Target, a DUF951 domain-containing protein from Aminiphilus (possibly a single domain of it): MSAKMGYYRNPIEPGTLLELKKKHPCGSRIWEVVRVGVLIRVRCRVCGRCLDMEPLALRSAVLGEAEK

Starting antibody Fv: VH: EVQLVESGGGLIQPGGSLRLSCSASEFTFDDDRLTWVRQAPGKGLEWVSIIATEELISYADSVKGRFSISRDDSRNTLYLQMNSLRAEDTAVYYCARDSVYNYYSGSGEAFDIWGQGTMVTVSS VL: QSALTQPPSASGSPGQSVTISCTGTRSDIGDDPYVSWYQQHPGKAPKLIISEDSIRPSGVPARFSGSKSGNRASLTVSGLQTEDEADYYCSSMIKGTSADVFGTGTKVTVL

Predicted structure:
């Protein structure tokens, strides 16, 4: 029970800001959710590059929600 | 075959203006990060400008304040408005696309699609 | 724009290997920013040959390989062929920005 719950559970919608565990090579961990579908597209807030992730993979990669 | 095609180059006097266009075929820009790169005759590649969103735009110092990048996703077209042109702006101008990275595809971040270039000559 | 330094030229005979360096400042190429490599034949647009330091896109011959250590990246062309005669550019993002920078370019000659 206590060993498991390592994923982000809040709603993920376009505009949500997420801090991810892995730092993007531009030096930032802050990503904006751009689109939600079969994959979730996130954009790096510093360099603007996009990453498509499976929803569970994204939820496992999140440290927390970032403030706007 | 996916392609980018630049147009709008030509001969212009110093102080003049030109607007370059870059159209995509067989793909849509969608959320791609789009870039202008130039190459003066006999010289190397020089990064000029990038647009990801209207809020995320950057310019090289050499063009800042004179050039303006924009995109019209409904027309699948990237633009570069060049004002106050100088002789040192003479170059072939390329547009290029950064790929959207899919973790599982492993395609990597880089300029994976380039146009053929359009020549801008700034001369008296 | 001279953030990434490359040798101006390199040469080799058919079948030999050529290695091109790409050196940034202390903060440009480091451990984080990825390096990509582009090949440009005369009169043609650049073509991506290496992404993310060492990833070879589909359709790029296996004789092209990339590596990075510290602020230095390398492109190696093994089994050199006449069609490999071209200009080669490295590129990297500028850390903490949305901007990119290109290397100074290397002309590879096949003897």
């Amino acid at each position: 029970m206590s060993a498991k719950m390592g994923y982000y559970r809040n709603p993920i919608e376009p505009g949500t800001l997420l801090e991810l565990k892995k730092k993007h090579p531009c030096g930032s961990r802050i990503w904006e959710v751009v689109r939600v579908g079969v994959l979730i597209r996130v954009r790096c807030r510093v360099c603007g590059r996009c990453l498509d992730m499976e929803p569970l993979a994204l939820r496992s990669a999140v440290l927390g929600e970032a403030e706007k | 075959e996916v392609q980018l095609v630049e147009s709008g180059g030509g001969l212009i006097q110093p102080g003049g203006s030109l607007r370059l266009s870059c159209s995509a075929s067989e793909f849509t820009f969608d959320d791609d990060r789009l870039t202008w790169v130039r190459q003066a005759p006999g010289k190397g590649l020089e990064w000029v400008s990038i647009i990801a969103t209207e809020e995320l735009i950057s310019y090289a110092d050499s063009v800042k304040g004179r050039f303006s990048i924009s995109r019209d996703d409904s027309r699948n077209t990237l633009y570069l408005q060049m004002n106050s042109l100088r002789a040192e702006d003479t170059a072939v101008y390329y547009c290029a696309r950064d790929s959207v990275y899919n973790y599982y595809s492993g395609s990597g971040e880089a300029f994976d699609i380039w146009g053929q270039g359009t020549m801008v000559t700034v001369s008296s | 724009q001279s953030a990434l330094t490359q040798p101006p030229s390199a040469s080799g005979s058919p079948g030999q290997s050529v290695t091109i360096s790409c050196t940034g400042t202390r903060s440009d190429i480091g451990d984080d920013p990825y390096v990509s490599w582009y090949q440009q034949h005369p009169g043609k647009a650049p073509k991506l040959i290496i992404s993310e330091d060492s990833i070879r896109p589909s359709g790029v011959p296996a004789r092209f390989s990339g590596s990075k250590s510290g602020n230095r990246a390398s492109l190696t062309v093994s089994g050199l062929q006449t069609e490999d005669e071209a200009d080669y550019y490295c590129s990297s993002m500028i850390k903490g920005t949305s901007a990119d920078v290109f290397g100074t370019g290397t002309k590879v000659t096949v003897l």

The site combines strands carrying Arg35, Arg41, Arg43 and the stretch from Gly48 to Asp52 with loops that include His24, Pro25, Cys26 and Cys47. Antibody residues are prefixed H: or L: and numbered sequentially along each chain, while unprefixed residues belong to the target. Initially, CDR-H1 aspartates face the arginine cluster, CDR-H3 pairs its backbone with Cys50 and Asp52, and the light chain covers the loops.

All structures and effects here come from computation, not from experiment. Each candidate is compared with the baseline, meaning the best design so far.

The first candidate combines H:Asn102 to Ser, H:Glu109 to Met and L:Met93 to Gln, and is computed to be about neutral. H:Met109 gives up the glutamate's hydrogen bond to His24 and rests on Pro25 and Arg49. L:Gln93 hydrogen bonds to Arg49, but L:Asp100 loses its salt bridge to that residue. Gains and losses may cancel, so the baseline stays.

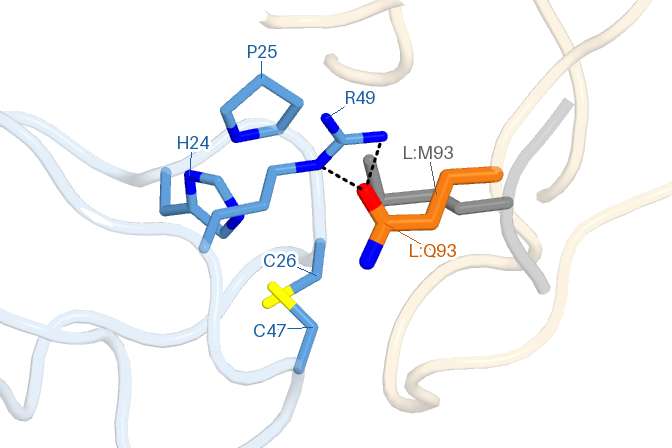
L:Met93 to Gln near His24, Pro25, Cys26, Cys47 and Arg49, with the old side chain in gray, the new one in orange and the target in blue. Dashes in these pictures mark polar contacts in a single prediction; the text follows the consensus of the predictions, so the two can differ.

Together, H:Asp31 to Glu, H:Thr53 to Asn, H:Val100 to Phe and L:Asp32 to Gly are expected to hurt. H:Glu31 keeps the salt bridge to Arg43 but drops those to Arg35 and Arg41, and L:Gly32 cannot pair with Lys23. H:Phe100 reaches more surface, yet H:Tyr101 loses its backbone bond to Asp52. The extra packing apparently fails to repay the polar losses.

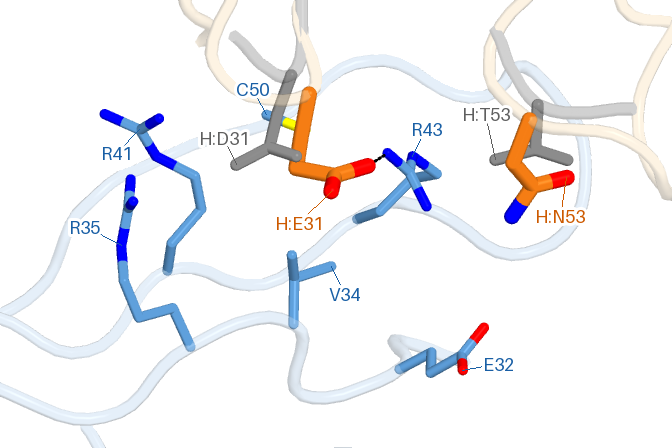
H:Asp31 to Glu and H:Thr53 to Asn, with Val34, Arg35, Arg41 and Arg43.

For H:Thr53 to Glu with L:Ser98 to Leu and L:Asp100 to Tyr, the predicted effect is strongly negative. The original residues meet Arg43, Cys47 and Arg49, respectively. The candidate cannot be placed reliably on the target, so there are no new contacts to explain the result.

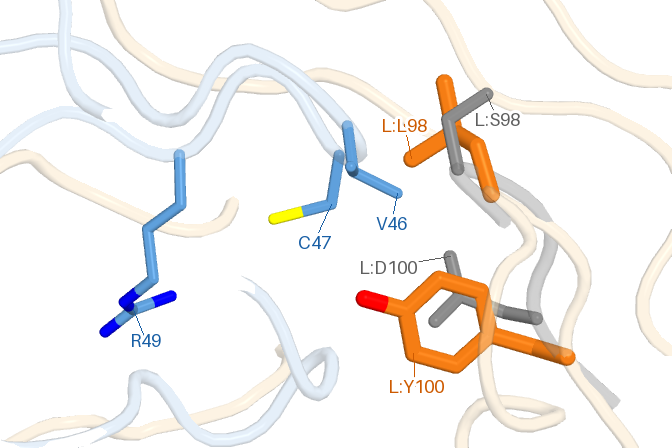
L:Ser98 to Leu and L:Asp100 to Tyr beside Val46, Cys47 and Arg49.

Combining H:Asp30 to His, H:Tyr101 to Trp and L:Lys95 to Asn is predicted to weaken binding. H:Trp101 preserves the tyrosine's contacts, and L:Asn95 removes a positive charge near Lys23. The likeliest cost is H:His30, which merely leans on Arg35 where aspartate formed salt bridges with Arg35 and Arg41.

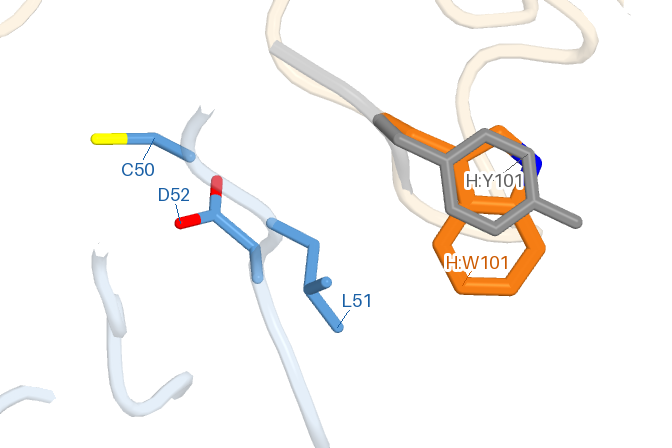
H:Tyr101 to Trp alongside Cys50, Leu51 and Asp52.

H:Leu56 to Ile, H:Gly108 to Phe, H:Glu109 to Met and L:Met93 to Gln are jointly predicted to strengthen binding, and all enter the baseline. The branched H:Ile56 covers Gly48 as well as Cys47, H:Met109 settles on Pro25, and L:Gln93 again bonds to Arg49. H:Phe108 makes no consistent target contact. The methionine and glutamine also appeared in the neutral first candidate, so the difference may lie in H:Ile56, H:Phe108 or retaining H:Asn102, which now touches Asp52.

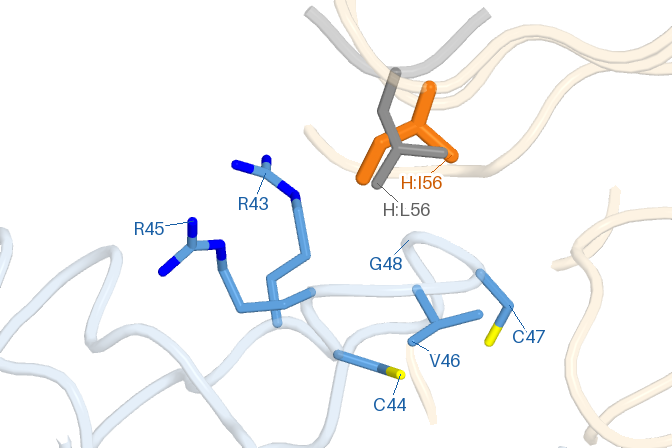
H:Leu56 to Ile beside the target segment from Arg43 to Gly48.

A candidate with H:Tyr101 to Asp, H:Ala110 to Tyr, L:Asp32 to Glu and L:Asp100 to His is computed to be unfavorable. H:Asp101 keeps the backbone pairing but no longer covers Leu51, a hydrophobic neighbor poorly suited to a carboxylate. The contacts of H:Met109 with Pro25 and L:Gln93 with Arg49 also disappear. A salt bridge from L:Glu32 to Lys23 seems insufficient compensation.

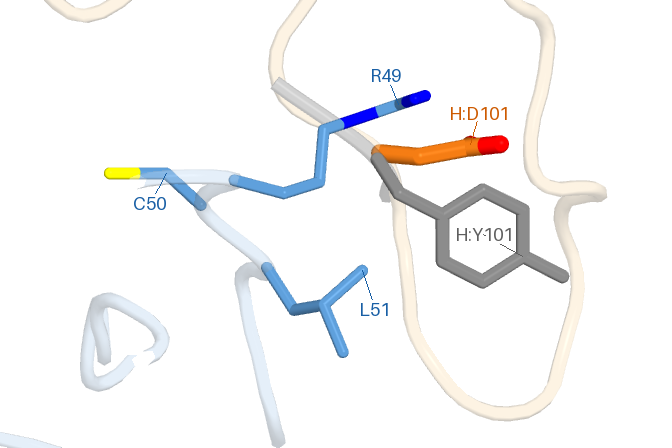
H:Tyr101 to Asp with Arg49, Cys50 and Leu51.

Alone, H:Asp31 to Glu leaves predicted binding essentially unchanged and is not adopted. The longer side chain still pairs with Arg41 and trades Arg43 for Arg35. With several arginines in reach, either acid can apparently find partners.

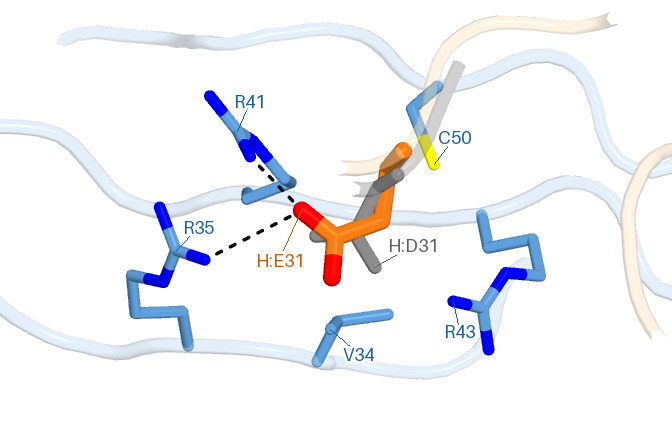
H:Asp31 to Glu among Val34, Arg35, Arg41, Arg43 and Cys50.

When H:Asp31 to Glu comes with H:Val100 to Phe and L:Gln93 to Trp, the set is expected to hurt badly. H:Phe100 loses the valine's contact with Leu51. L:Trp93 shifts from Cys26 and Cys47 toward His24 and Pro25, touching Arg49 without the hydrogen bond. Since the glutamate was neutral alone, suspicion falls on the bulky aromatics.

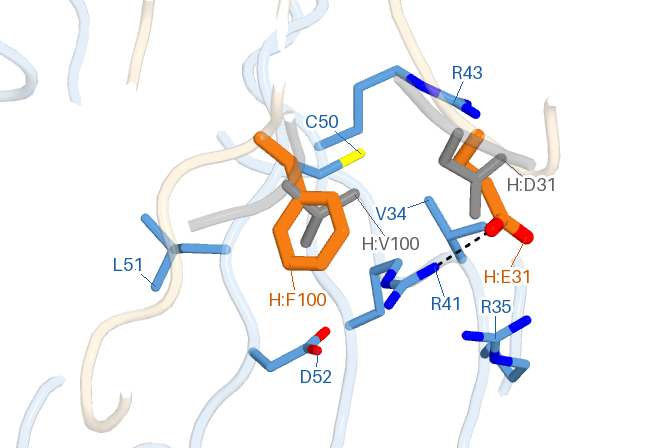
H:Asp31 to Glu and H:Val100 to Phe, with Arg35, Arg41, Arg43, Cys50 and Leu51.

The light-chain trio L:Asp32 to Asn, L:Thr97 to Glu and L:Ser98 to Thr is expected to make little difference. L:Thr98 stays on Cys47 and adds a hydrogen bond to the Val46 backbone, while L:Asn32 leaves Gly27 and L:Glu97 remains peripheral. These positions seem to tolerate modest changes, and the baseline stands.

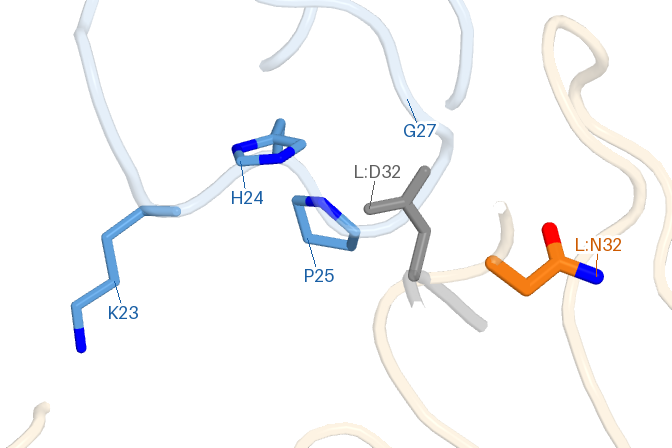
L:Asp32 to Asn near Lys23, His24, Pro25 and Gly27.

The single mutation L:Tyr34 to Gln is predicted to boost binding and is carried forward. Both side chains lie against Pro25, so the benefit may be indirect. Removing the ring could let neighbors settle, consistent with H:Met109 now reaching His24. Farther away, H:Asp31 regains its salt bridge to Arg35.

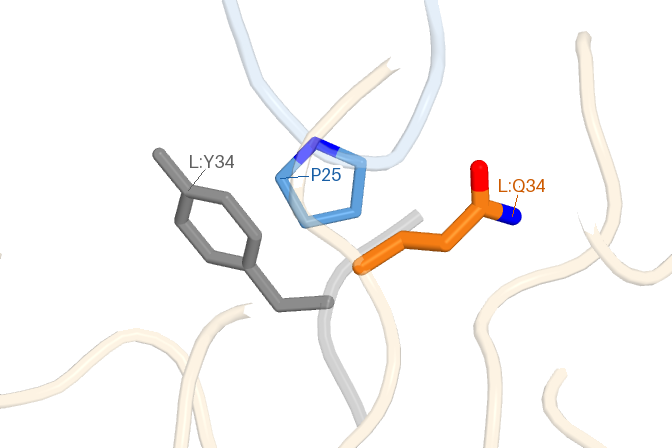
L:Tyr34 to Gln next to Pro25.

H:Asp30 to His, H:Ile56 to Val and L:Ser98 to His together are predicted to diminish binding sharply. No dependable binding mode emerges. The mutations remove the charge paired with Arg35 and Arg41 and alter side chains flanking Cys47, but their contributions cannot be separated.

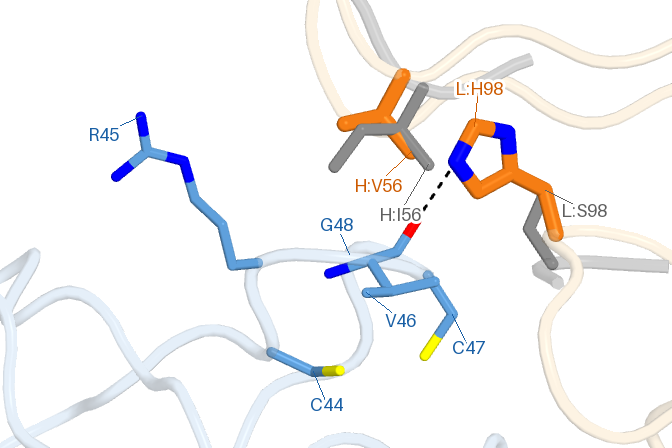
H:Ile56 to Val and L:Ser98 to His around Val46, Cys47 and Gly48.

With H:Asp31 to Arg, H:Tyr101 to Leu and H:Tyr104 to Arg, the predicted effect is very negative. H:Arg31 bonds to the Val34 backbone but forfeits the salt bridges to the arginine cluster and puts a positive charge near Arg35, probably a major cost. H:Leu101 loses Leu51 and the backbone bond to Cys50. A new salt bridge between H:Arg104 and Glu54 does not rescue the candidate.

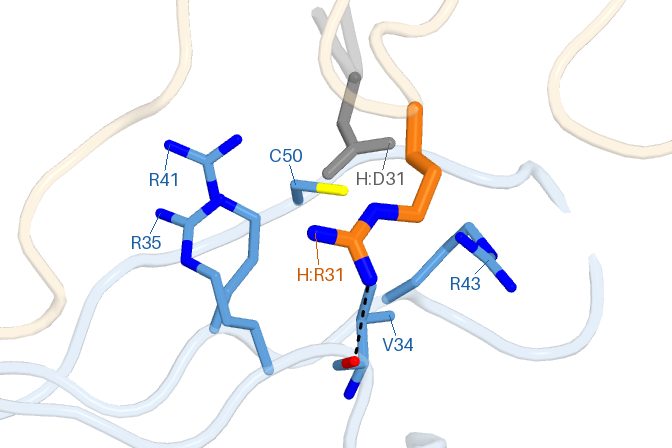
H:Asp31 to Arg facing Val34, Arg35, Arg41 and Arg43.

Introducing H:Asp31 to Leu, H:Ala52 to Leu and H:Thr53 to Asp is computed to be highly unfavorable. The modelled complex is too uncertain to yield contacts. Plausibly, H:Leu31 leaves the arginines short of a partner, while H:Leu52 crowds the spot where alanine sits against Gly48.

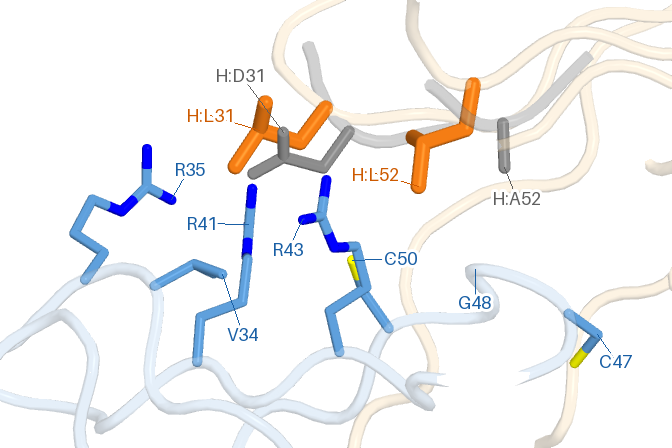
H:Asp31 to Leu and H:Ala52 to Leu, with Arg35, Arg41, Arg43, Cys47 and Gly48.

H:Asn102 to Ser, L:Gly96 to Ser and L:Asp100 to Tyr are expected to help, and this candidate becomes the baseline. L:Asp100 had drifted out of contact, whereas the longer tyrosine hydrogen bonds to Arg49. L:Ser96 preserves the backbone bond to Cys26, H:Ser102 only grazes Asp52, and L:Pro33 gains contact with His24. The tyrosine offers an appealing explanation, but it is not tested alone and also appeared in a much poorer candidate, so context likely matters.

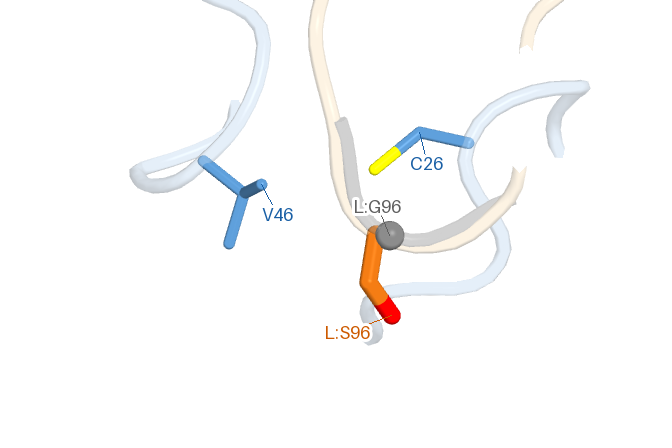
L:Gly96 to Ser beside Cys26 and Val46.

The combination of H:Asp31 to Glu, H:Met109 to Lys, L:Pro33 to Thr and L:Gln34 to Trp is predicted to weaken binding greatly. H:Glu31 still pairs with arginines, and L:Trp34 still meets Pro25. However, H:Lys109 and L:Thr33 largely release His24 and Pro25, and L:Gln93 loses Pro25 and Cys26. The damage probably comes from unravelling the packing around this loop.

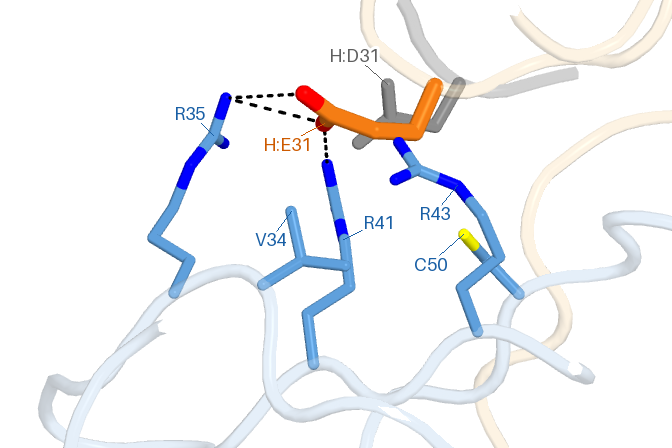
H:Asp31 to Glu with Val34, Arg35, Arg41, Arg43 and Cys50.

A large negative effect is predicted for H:Thr53 to Arg, H:Asp98 to His and L:Ser96 to Tyr. No trustworthy placement is found, so any explanation rests on the old contacts. The mutations put a positive charge by Arg43, remove the acid paired with Arg49, and add bulk where the backbone meets Cys26.

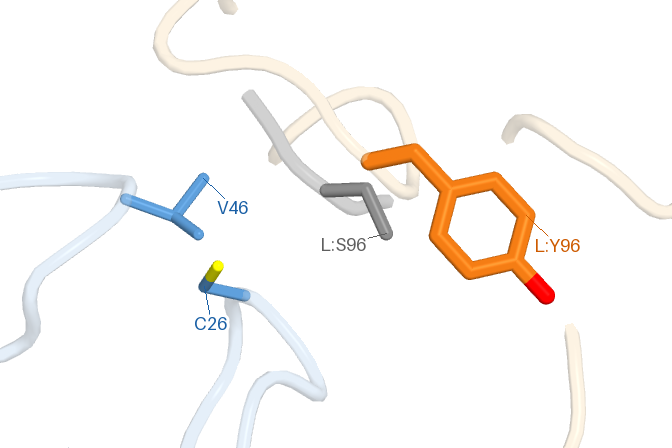
L:Ser96 to Tyr near Cys26 and Val46, with the candidate overlaid on the baseline's pose.

By itself, H:Tyr101 to Leu is computed to be unfavorable. Leucine keeps the backbone bonds to Cys50 and Asp52 and the contact with Leu51, but H:Met109 comes away from His24, Pro25 and Arg49. The tyrosine may therefore help hold the rest of CDR-H3 in position.

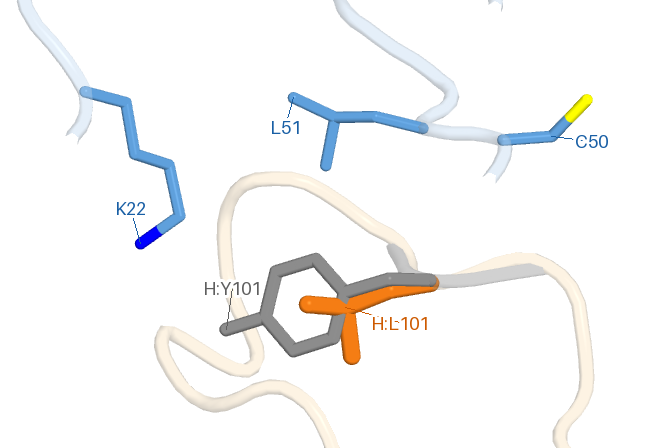
H:Tyr101 to Leu with Lys22, Cys50 and Leu51.

H:Ala52 to Val, also alone, is expected to hurt. Valine still touches Gly48, but H:Arg33 no longer lies against Cys47 and Gly48. The added methyl groups seem to displace a neighbor in this tight spot.

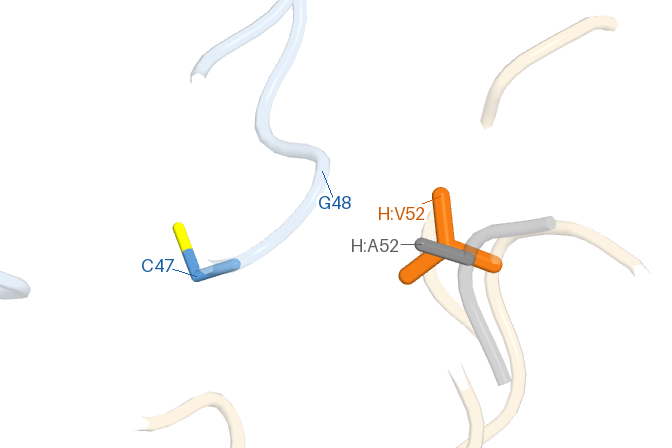
H:Ala52 to Val next to Cys47 and Gly48.

The best design overall is predicted to bind far better than the start, with a confidently modelled interface. It carries H:Ile56, H:Ser102, H:Phe108, H:Met109, L:Gln34, L:Gln93, L:Ser96 and L:Tyr100.

Its sequence is: VH: EVQLVESGGGLIQPGGSLRLSCSASEFTFDDDRLTWVRQAPGKGLEWVSIIATEEIISYADSVKGRFSISRDDSRNTLYLQMNSLRAEDTAVYYCARDSVYSYYSGSFMAFDIWGQGTMVTVSS VL: QSALTQPPSASGSPGQSVTISCTGTRSDIGDDPQVSWYQQHPGKAPKLIISEDSIRPSGVPARFSGSKSGNRASLTVSGLQTEDEADYYCSSQIKSTSAYVFGTGTKVTVL

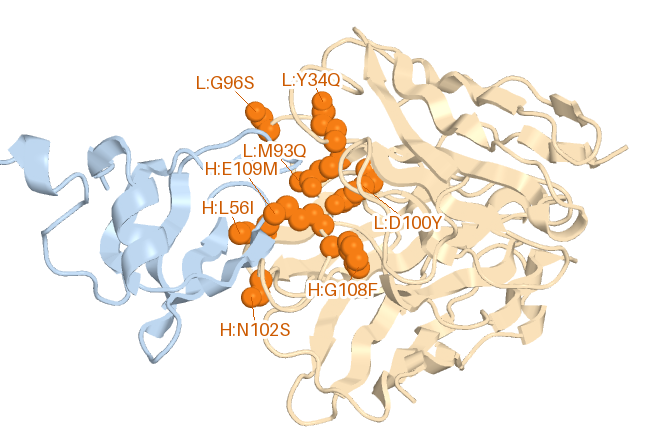
The whole complex, with the target in pale blue, the antibody in pale orange and side chains that differ from the start as orange spheres.

For this target, the predictions favor acids at H:30 and H:31 facing Arg35, Arg41 and Arg43, with either Asp or Glu at H:31. Arg49 is best served by H:Asp98 plus hydrogen bonds from L:Gln93 and L:Tyr100. Along the strand from Cys50 to Asp52, they favor a compact H:Val100 and backbone pairing through H:Tyr101, whose side chain does better than leucine.

The loops appear to want snug, uncharged partners: H:Ala52, H:Ile56 and a small L:98 around Cys47 and Gly48, H:Met109, L:Pro33 and L:Gln34 around His24 and Pro25, and a small L:96 bonding to the Cys26 backbone. The predictions argue against removing the acids, aiming positive charge at the arginines, or adding bulk at H:52, H:100 or L:93. Of these preferences, only those at H:52, H:101 and L:34, and the Asp or Glu choice at H:31, rest on single mutations. The others are inferred from combinations and modelled contacts.